A nanobody against a cyanobacterial DUF1311 protein

The starting design was a nanobody that laid its three binding loops across the helices of a DUF1311 domain-containing protein from Cyanobacteriota.

Target: MQANSANSSSQSNPRSGAIDCSNPQTQQEMNQCAAQGYENADRELQAMYQQMQGQMSDNARSQLETAQKEWVEFRTAECHLEAKANEGGSMYPTVLYRCMERVTRDRMKQLQEQVNVKRQIVN

Starting nanobody: QVQLQESGGGLVQAGGSLRLSCAASGRTFEVYSVGWFRQAPGKEREFVATVNGLGVRTVYADFVKGRFTLSRDNAKNMVYLQMNSLKPEDTAVYYCGAIQTPENIKPAKAYDYWGQGTQVTVSS

This is the structural model for those sequences.
């Protein structure tokens, strides 16, 4: 009954069309792997965000929603600036998506710290 | 922010073809996945097809059955829906939508940005 998935890797399935991101071989593969890293981080943030919303009053939830919408625009602007030197070139998606991943993971840390501080203050 | 404008709709006989275009303005189009949706009178917006930010992964609704092809050209900030073998059941207003995620997203309510729509009418 117990499934042991510790020794399986879904990222290295040779029968799928998925790219092996442990060793991308072309710029196109690097671009797709950077996009996957951003996708994973964004999914993790959305899960964290939904959990936070479920623990808030309506007013606090509305304020978080506003802050998050503005942060999404910041993420785009920041990463546009970082990737600007590569604009029009083949590396541009890699630079853009790696920035998007990094900024997204930084946001998760910021939100977690705010939750930790607020809980400490209340307690 | 992204602004979207659909074009290419019109009246066509059953079995015919149309190519819809979604023109995007705004920065950094590559951060958006784009979907095509359609809405017949009295119905909710129905998923048709979606393409990820890089333009390499597409997902189609089951009713498409190989008749439609979705593509994107990030250099031109364009997404195209080539519609072949059109049926009267395809008659609807077609909308392109965008959401800032690299994932392919099917539910219409998840999309943040929408165009004005373009009418497709398929006559018998």
């Amino acid at each position: 009954m117990q499934a042991n998935s510790a020794n399986s890797s879904s990222q290295s399935n040779p029968r799928s069309g998925a790219i092996d991101c442990s060793n991308p071989q072309t710029q196109q593969e690097m671009n797709q792997c950077a996009a996957q890293g951003y996708e994973n981080a964004d999914r993790e943030l959305q899960a964290m965000y939904q959990q936070m919303q479920g623990q808030m009053s309506d007013n606090a939830r509305s304020q978080l929603e506003t802050a998050q919408k503005e942060w999404v625009e910041f993420r785009t602007a920041e990463c546009h600036l970082e990737a600007k030197a590569n604009e029009g070139g083949s590396m541009y998606p890699t630079v853009l998506y790696r920035c998007m991943e990094r900024v997204t993971r930084d946001r998760m840390k910021q939100l977690q710290e705010q939750v930790n501080v607020k809980r400490q203050i209340v307690n | 922010q992204v602004q979207l404008q659909e074009s290419g709709g019109g009246l066509v006989q059953a079995g015919g073809s149309l190519r819809l275009s979604c023109a995007a303005s705004g920065r950094t189009f590559e951060v958006y996945s784009v979907g095509w949706f359609r809405q017949a009178p009295g119905k909710e917006r129905e998923f048709v097809a979606t393409v990820n930010g890089l333009g390499v992964r597409t997902v189609y609704a089951d009713f498409v059955k190989g008749r439609f092809t979705l593509s994107r050209d990030n250099a031109k900030n364009m997404v195209y829906l080539q519609m072949n073998s059109l049926k009267p059941e395809d008659t609807a207003v077609y909308y392109c939508g965008a959401i800032q995620t690299p994932e392919n997203i099917k539910p219409a309510k998840a999309y943040d940005y929408w165009g004005q729509g373009t009418q497709v009418t398929v006559s018998s």

With each chain numbered sequentially, not by antibody convention, CDR1 rested on a largely nonpolar target patch around L96 and Y97. CDR2 lay against target Q32 and formed a salt bridge with target E39, while CDR3 made polar contacts with target R43, R75 and T76. All structures and binding outcomes here were computed, not measured. Each candidate was built from and compared with the template, the best design up to that point.

The binder replacement T28E, in CDR1, was predicted to destabilize the complex greatly. Threonine had nestled against target T76 and L96 and hydrogen-bonded to H80, but with glutamate no reliable placement emerged. Burying a charge there was probably costly.

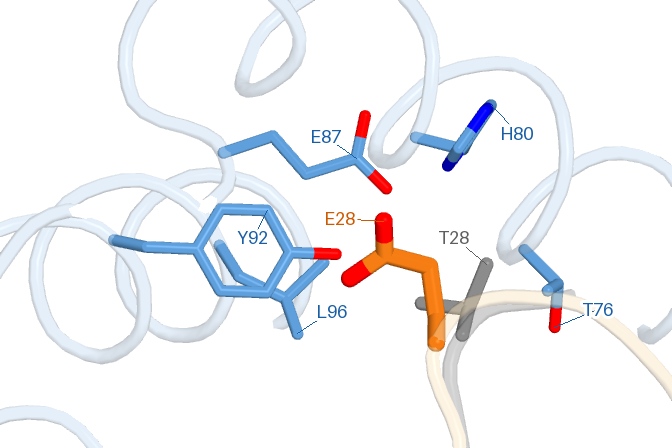
T28E overlaid on the template's pose near target T76, H80 and L96, with the old side chain gray, the new one orange and target residues blue. These views use one predicted model apiece and draw its polar contacts as dashes; only those that persist from model to model count as bonds in the text.

T28V was computed to be favorable and became the template. Valine gave up the hydrogen bond but lay against target T76, H80 and L96, and binder L54 gained a backbone hydrogen bond to target Y97. Since valine has nearly threonine's shape, the site seemed to value a compact nonpolar group above a hydroxyl.

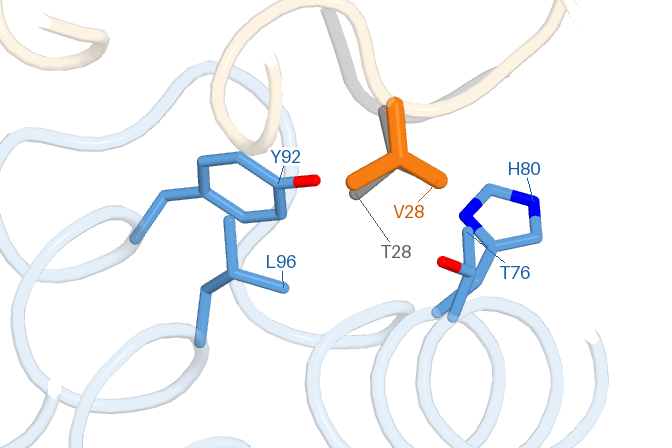
T28V beside target T76, H80, Y92 and L96.

With L54Y in CDR2, the nanobody was far less likely to bind, by the model. Leucine had fitted among target N31, Q32, P93 and Y97, whereas this candidate could not be positioned with any certainty. The rigid aromatic ring may have been too large for that space.

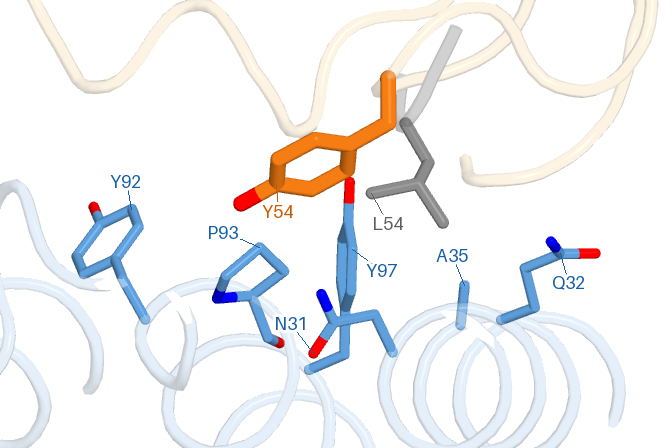
L54Y overlaid on the template's pose among target N31, Q32, P93 and Y97.

E30I in CDR1 and P102F in CDR3 were together predicted to stabilize the complex, and both were kept. Position 30 traded contact with target Y92 for P93 and Y97, plausible partners for a hydrophobic side chain, while retaining its backbone hydrogen bond to Y97. Phenylalanine touched only target E39, where proline had also met Y38 and D42. The nanobody shifted, forming hydrogen bonds from its N52 to target E39 and from its Q100 backbone to target Y38. Neither replacement could be credited alone.

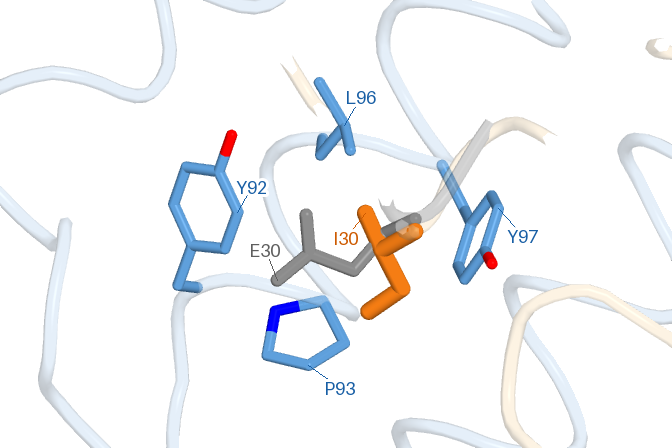
E30I beside target Y92, P93, L96 and Y97.

E103N, in CDR3, was computed to be unfavorable. Glutamate had only grazed target R43 and Q46, and asparagine merely brushed E39. The cost may have been indirect: the pose moved, and binder N52 and Q100 lost hydrogen bonds to target E39, Y38 and R75.

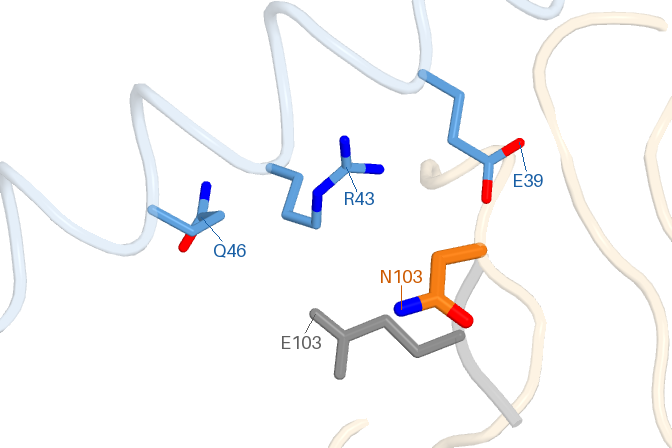
E103N near target E39, R43 and Q46.

The CDR2 replacement V56R left predicted stability essentially unchanged and was not adopted. Arginine preserved valine's contact with target Q32, reached I19 and hydrogen-bonded to the backbone of G17. These additions were perhaps offset by contacts lost elsewhere, or by the cost of ordering a long, flexible side chain.

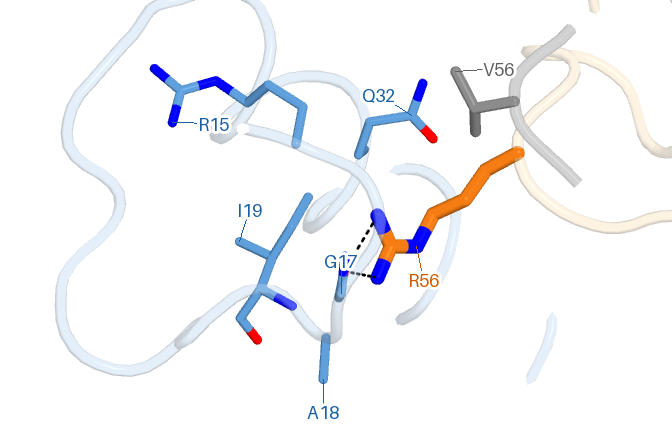
V56R with target G17, I19 and Q32.

A candidate combining L54R with T101H in CDR3 was computed to be strongly unfavorable. Arginine formed a salt bridge with target E39 and still touched A35, but abandoned leucine's contacts with N31, Q32 and P93 as the pose changed. Histidine, like threonine before it, leaned on target Q46. Poorer packing at position 54 was a plausible cause, although the two replacements were not separated.

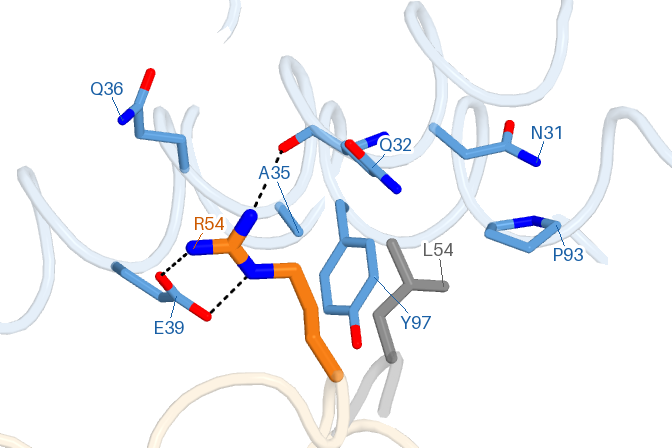
L54R among target N31, Q32, A35, E39 and P93.

V56T made binding more likely, by the model, and was carried forward. Threonine touched target Q32 as valine had, but the nanobody resettled, and its Q100 now bonded to target R75 through the backbone instead of the side chain. A small polar group may suit the neighboring glutamine, though no new hydrogen bond appeared there.

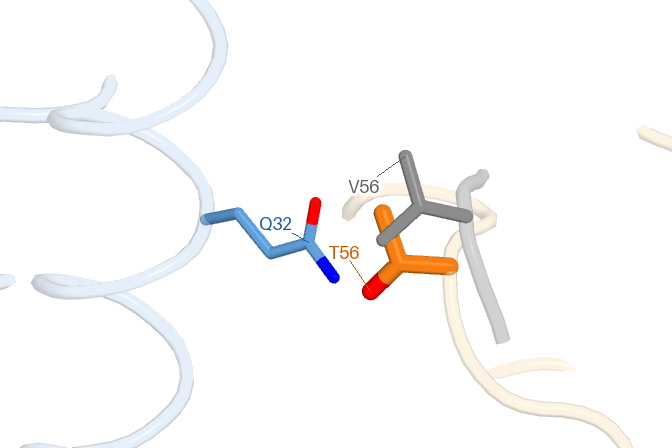
V56T beside target Q32.

T101S was computed to be neutral, so the template stood. Both residues hydrogen-bonded to target D42, suggesting that the shared hydroxyl sufficed and threonine's methyl group added little.

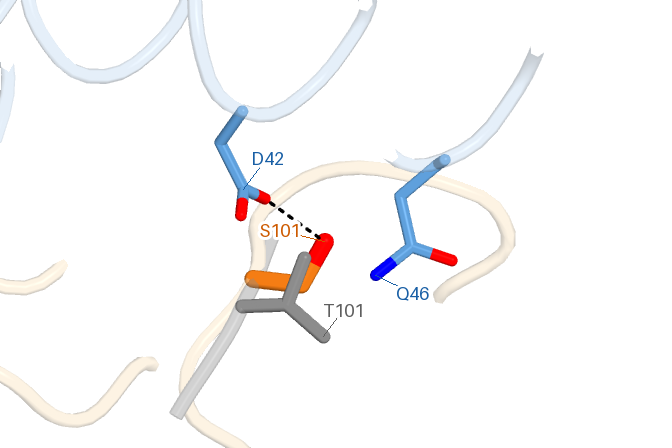
T101S near target D42 and Q46.

L54I was predicted to destabilize the complex. Isoleucine held on to target A35 and Y97 but lost leucine's contacts with N31 and Q32. Because these side chains are isomers, the result pointed to shape: branching nearer the backbone apparently filled the site less well.

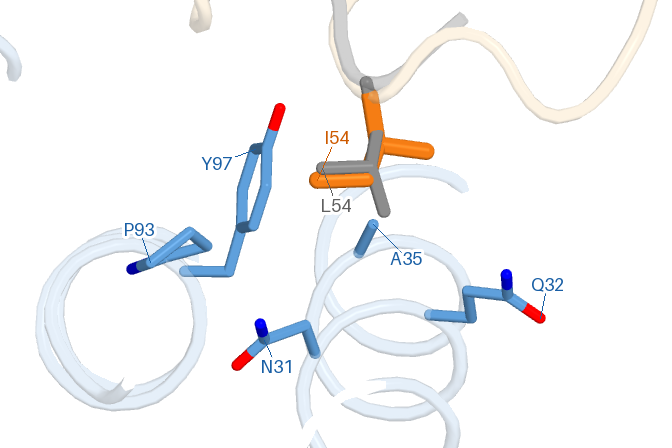
L54I among target N31, Q32, A35 and Y97.

The paired CDR3 replacements Q100D and Y113N made binding much less likely in the model. Glutamine had rested on target V72 and hydrogen-bonded to E73 and T76, while aspartate retained only the backbone bonds to target Y38 and R75. Position 113 lost its faint contact with target E73, and binder E103 lost a salt bridge to target R43. A shorter, negative side chain unable to donate hydrogen bonds would suit target E73 poorly, but Y113N may have shared the blame.

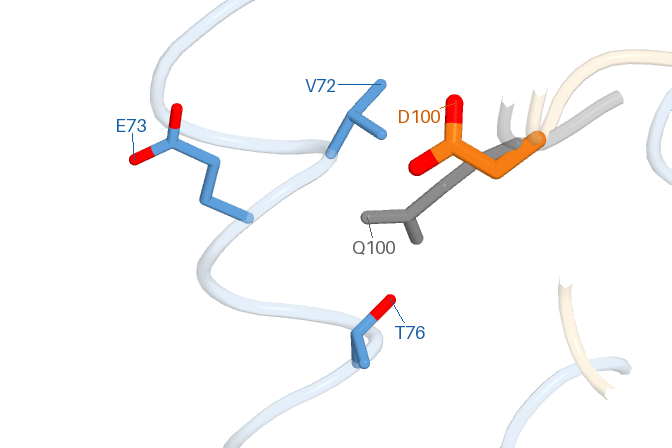
Q100D beside target V72, E73 and T76.

For R57S in CDR2, the computed effect was unfavorable. Arginine had formed a salt bridge with target E39 despite the nearby positive charge of R43. Serine made no lasting contact, and binder N52 also lost its bond to E39, so pairing with that acid apparently outweighed the repulsion.

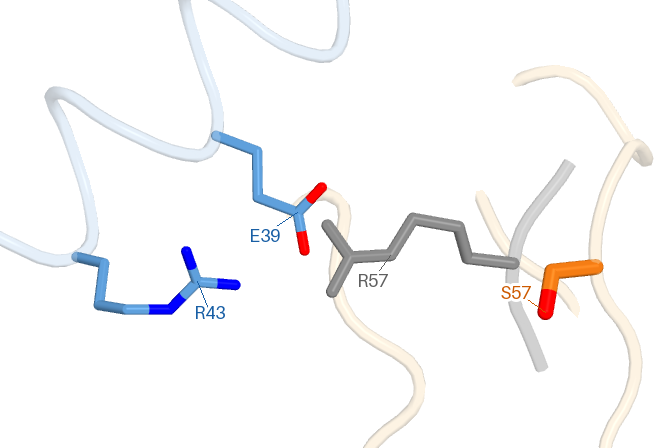
R57S near target E39 and R43.

A large destabilization was predicted for T56L. Leucine still touched target Q32, but the nanobody moved, parting its V31 from target T76 and its Q100 backbone from target R75. Size alone was an unlikely cause, since arginine had been tolerated here, and the contacts did not explain so steep a loss.

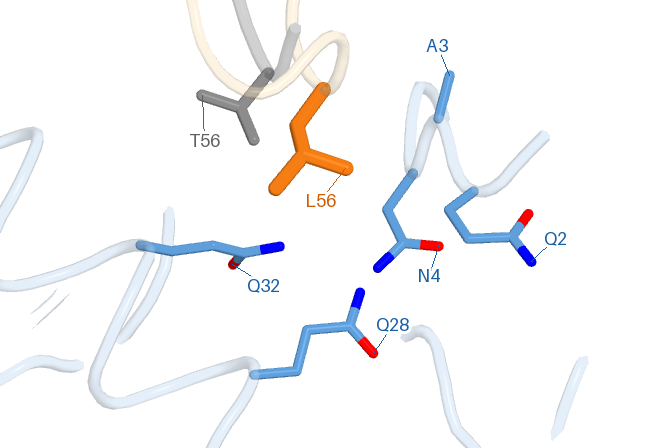
T56L with target Q2, A3, N4, Q28 and Q32.

P107S, in CDR3, was predicted to stabilize the complex and entered the template. Neither proline nor serine made persistent contact with the target, although binder Q1 gained a backbone hydrogen bond to target E73. Removing proline's constraint may have let the loop settle differently.

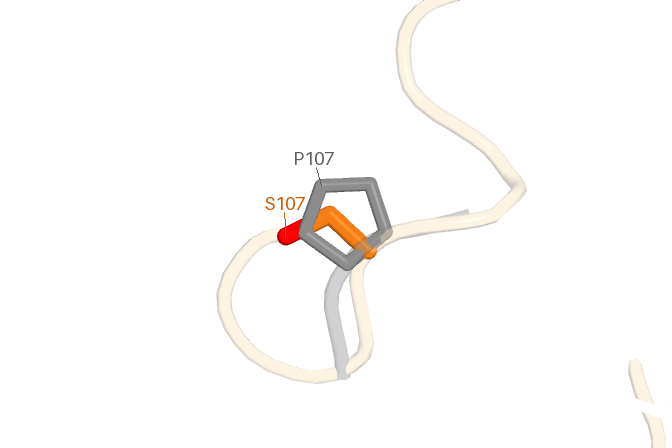
P107S, with no target residue close enough to be drawn.

G53W in CDR2 lowered the modelled likelihood of binding. Glycine had scarcely reached target Y97, whereas tryptophan spread over Y38, E39 and Y97, and binder Q1 lost its bond to target E73. The added contact perhaps came at the price of crowding or backbone strain.

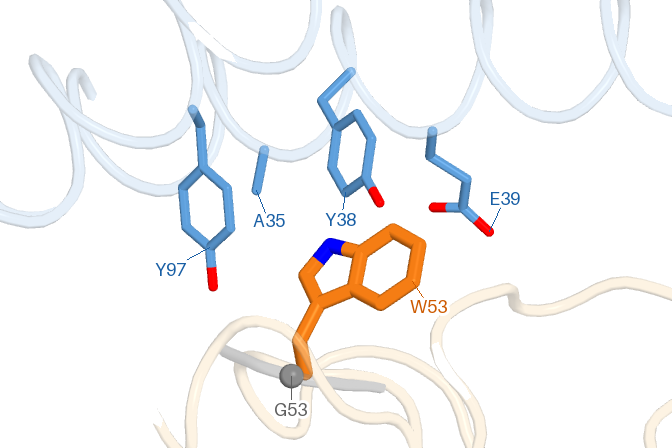
G53W among target A35, Y38, E39 and Y97.

The best design overall carried T28V, E30I, V56T, P102F and P107S. By the model it was far more likely to bind than the starting nanobody, and its interface was predicted with confidence.

Final nanobody: QVQLQESGGGLVQAGGSLRLSCAASGRVFIVYSVGWFRQAPGKEREFVATVNGLGTRTVYADFVKGRFTLSRDNAKNMVYLQMNSLKPEDTAVYYCGAIQTFENIKSAKAYDYWGQGTQVTVSS

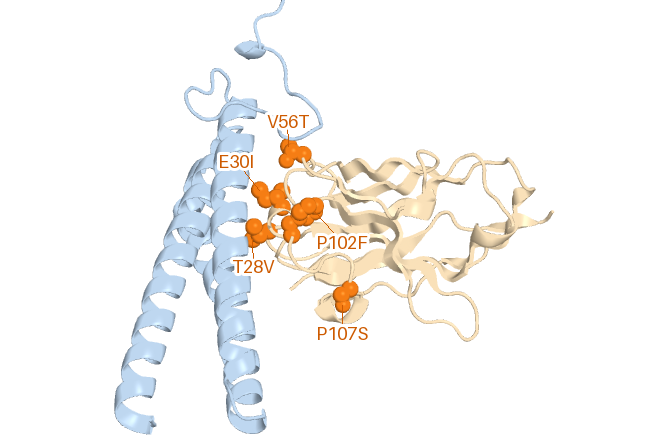
The final complex, with the target pale blue, the binder pale orange and the side chains that differ from the start as orange spheres.

For this target, the predictions favored nonpolar residues of suitable shape: a compact valine at binder position 28 against target T76, H80 and L96, and leucine at 54 between target N31, Q32, A35, P93 and Y97. Binder I30 and V31 extended that surface, though I30 was favored only jointly with F102. The polar side of the interface rested on binder N52 and R57 facing target E39, Q100 bonding to target E73 and T76, a hydroxyl at 101 for target D42, and E103 for target R43. Threonine was preferred at binder position 56, and serine over proline at 107, away from the interface. The predictions argued against glutamate at 28, tyrosine or isoleucine at 54, tryptophan at 53, leucine at 56, removing the charges at 57 or 103, and the pairs L54R with T101H and Q100D with Y113N.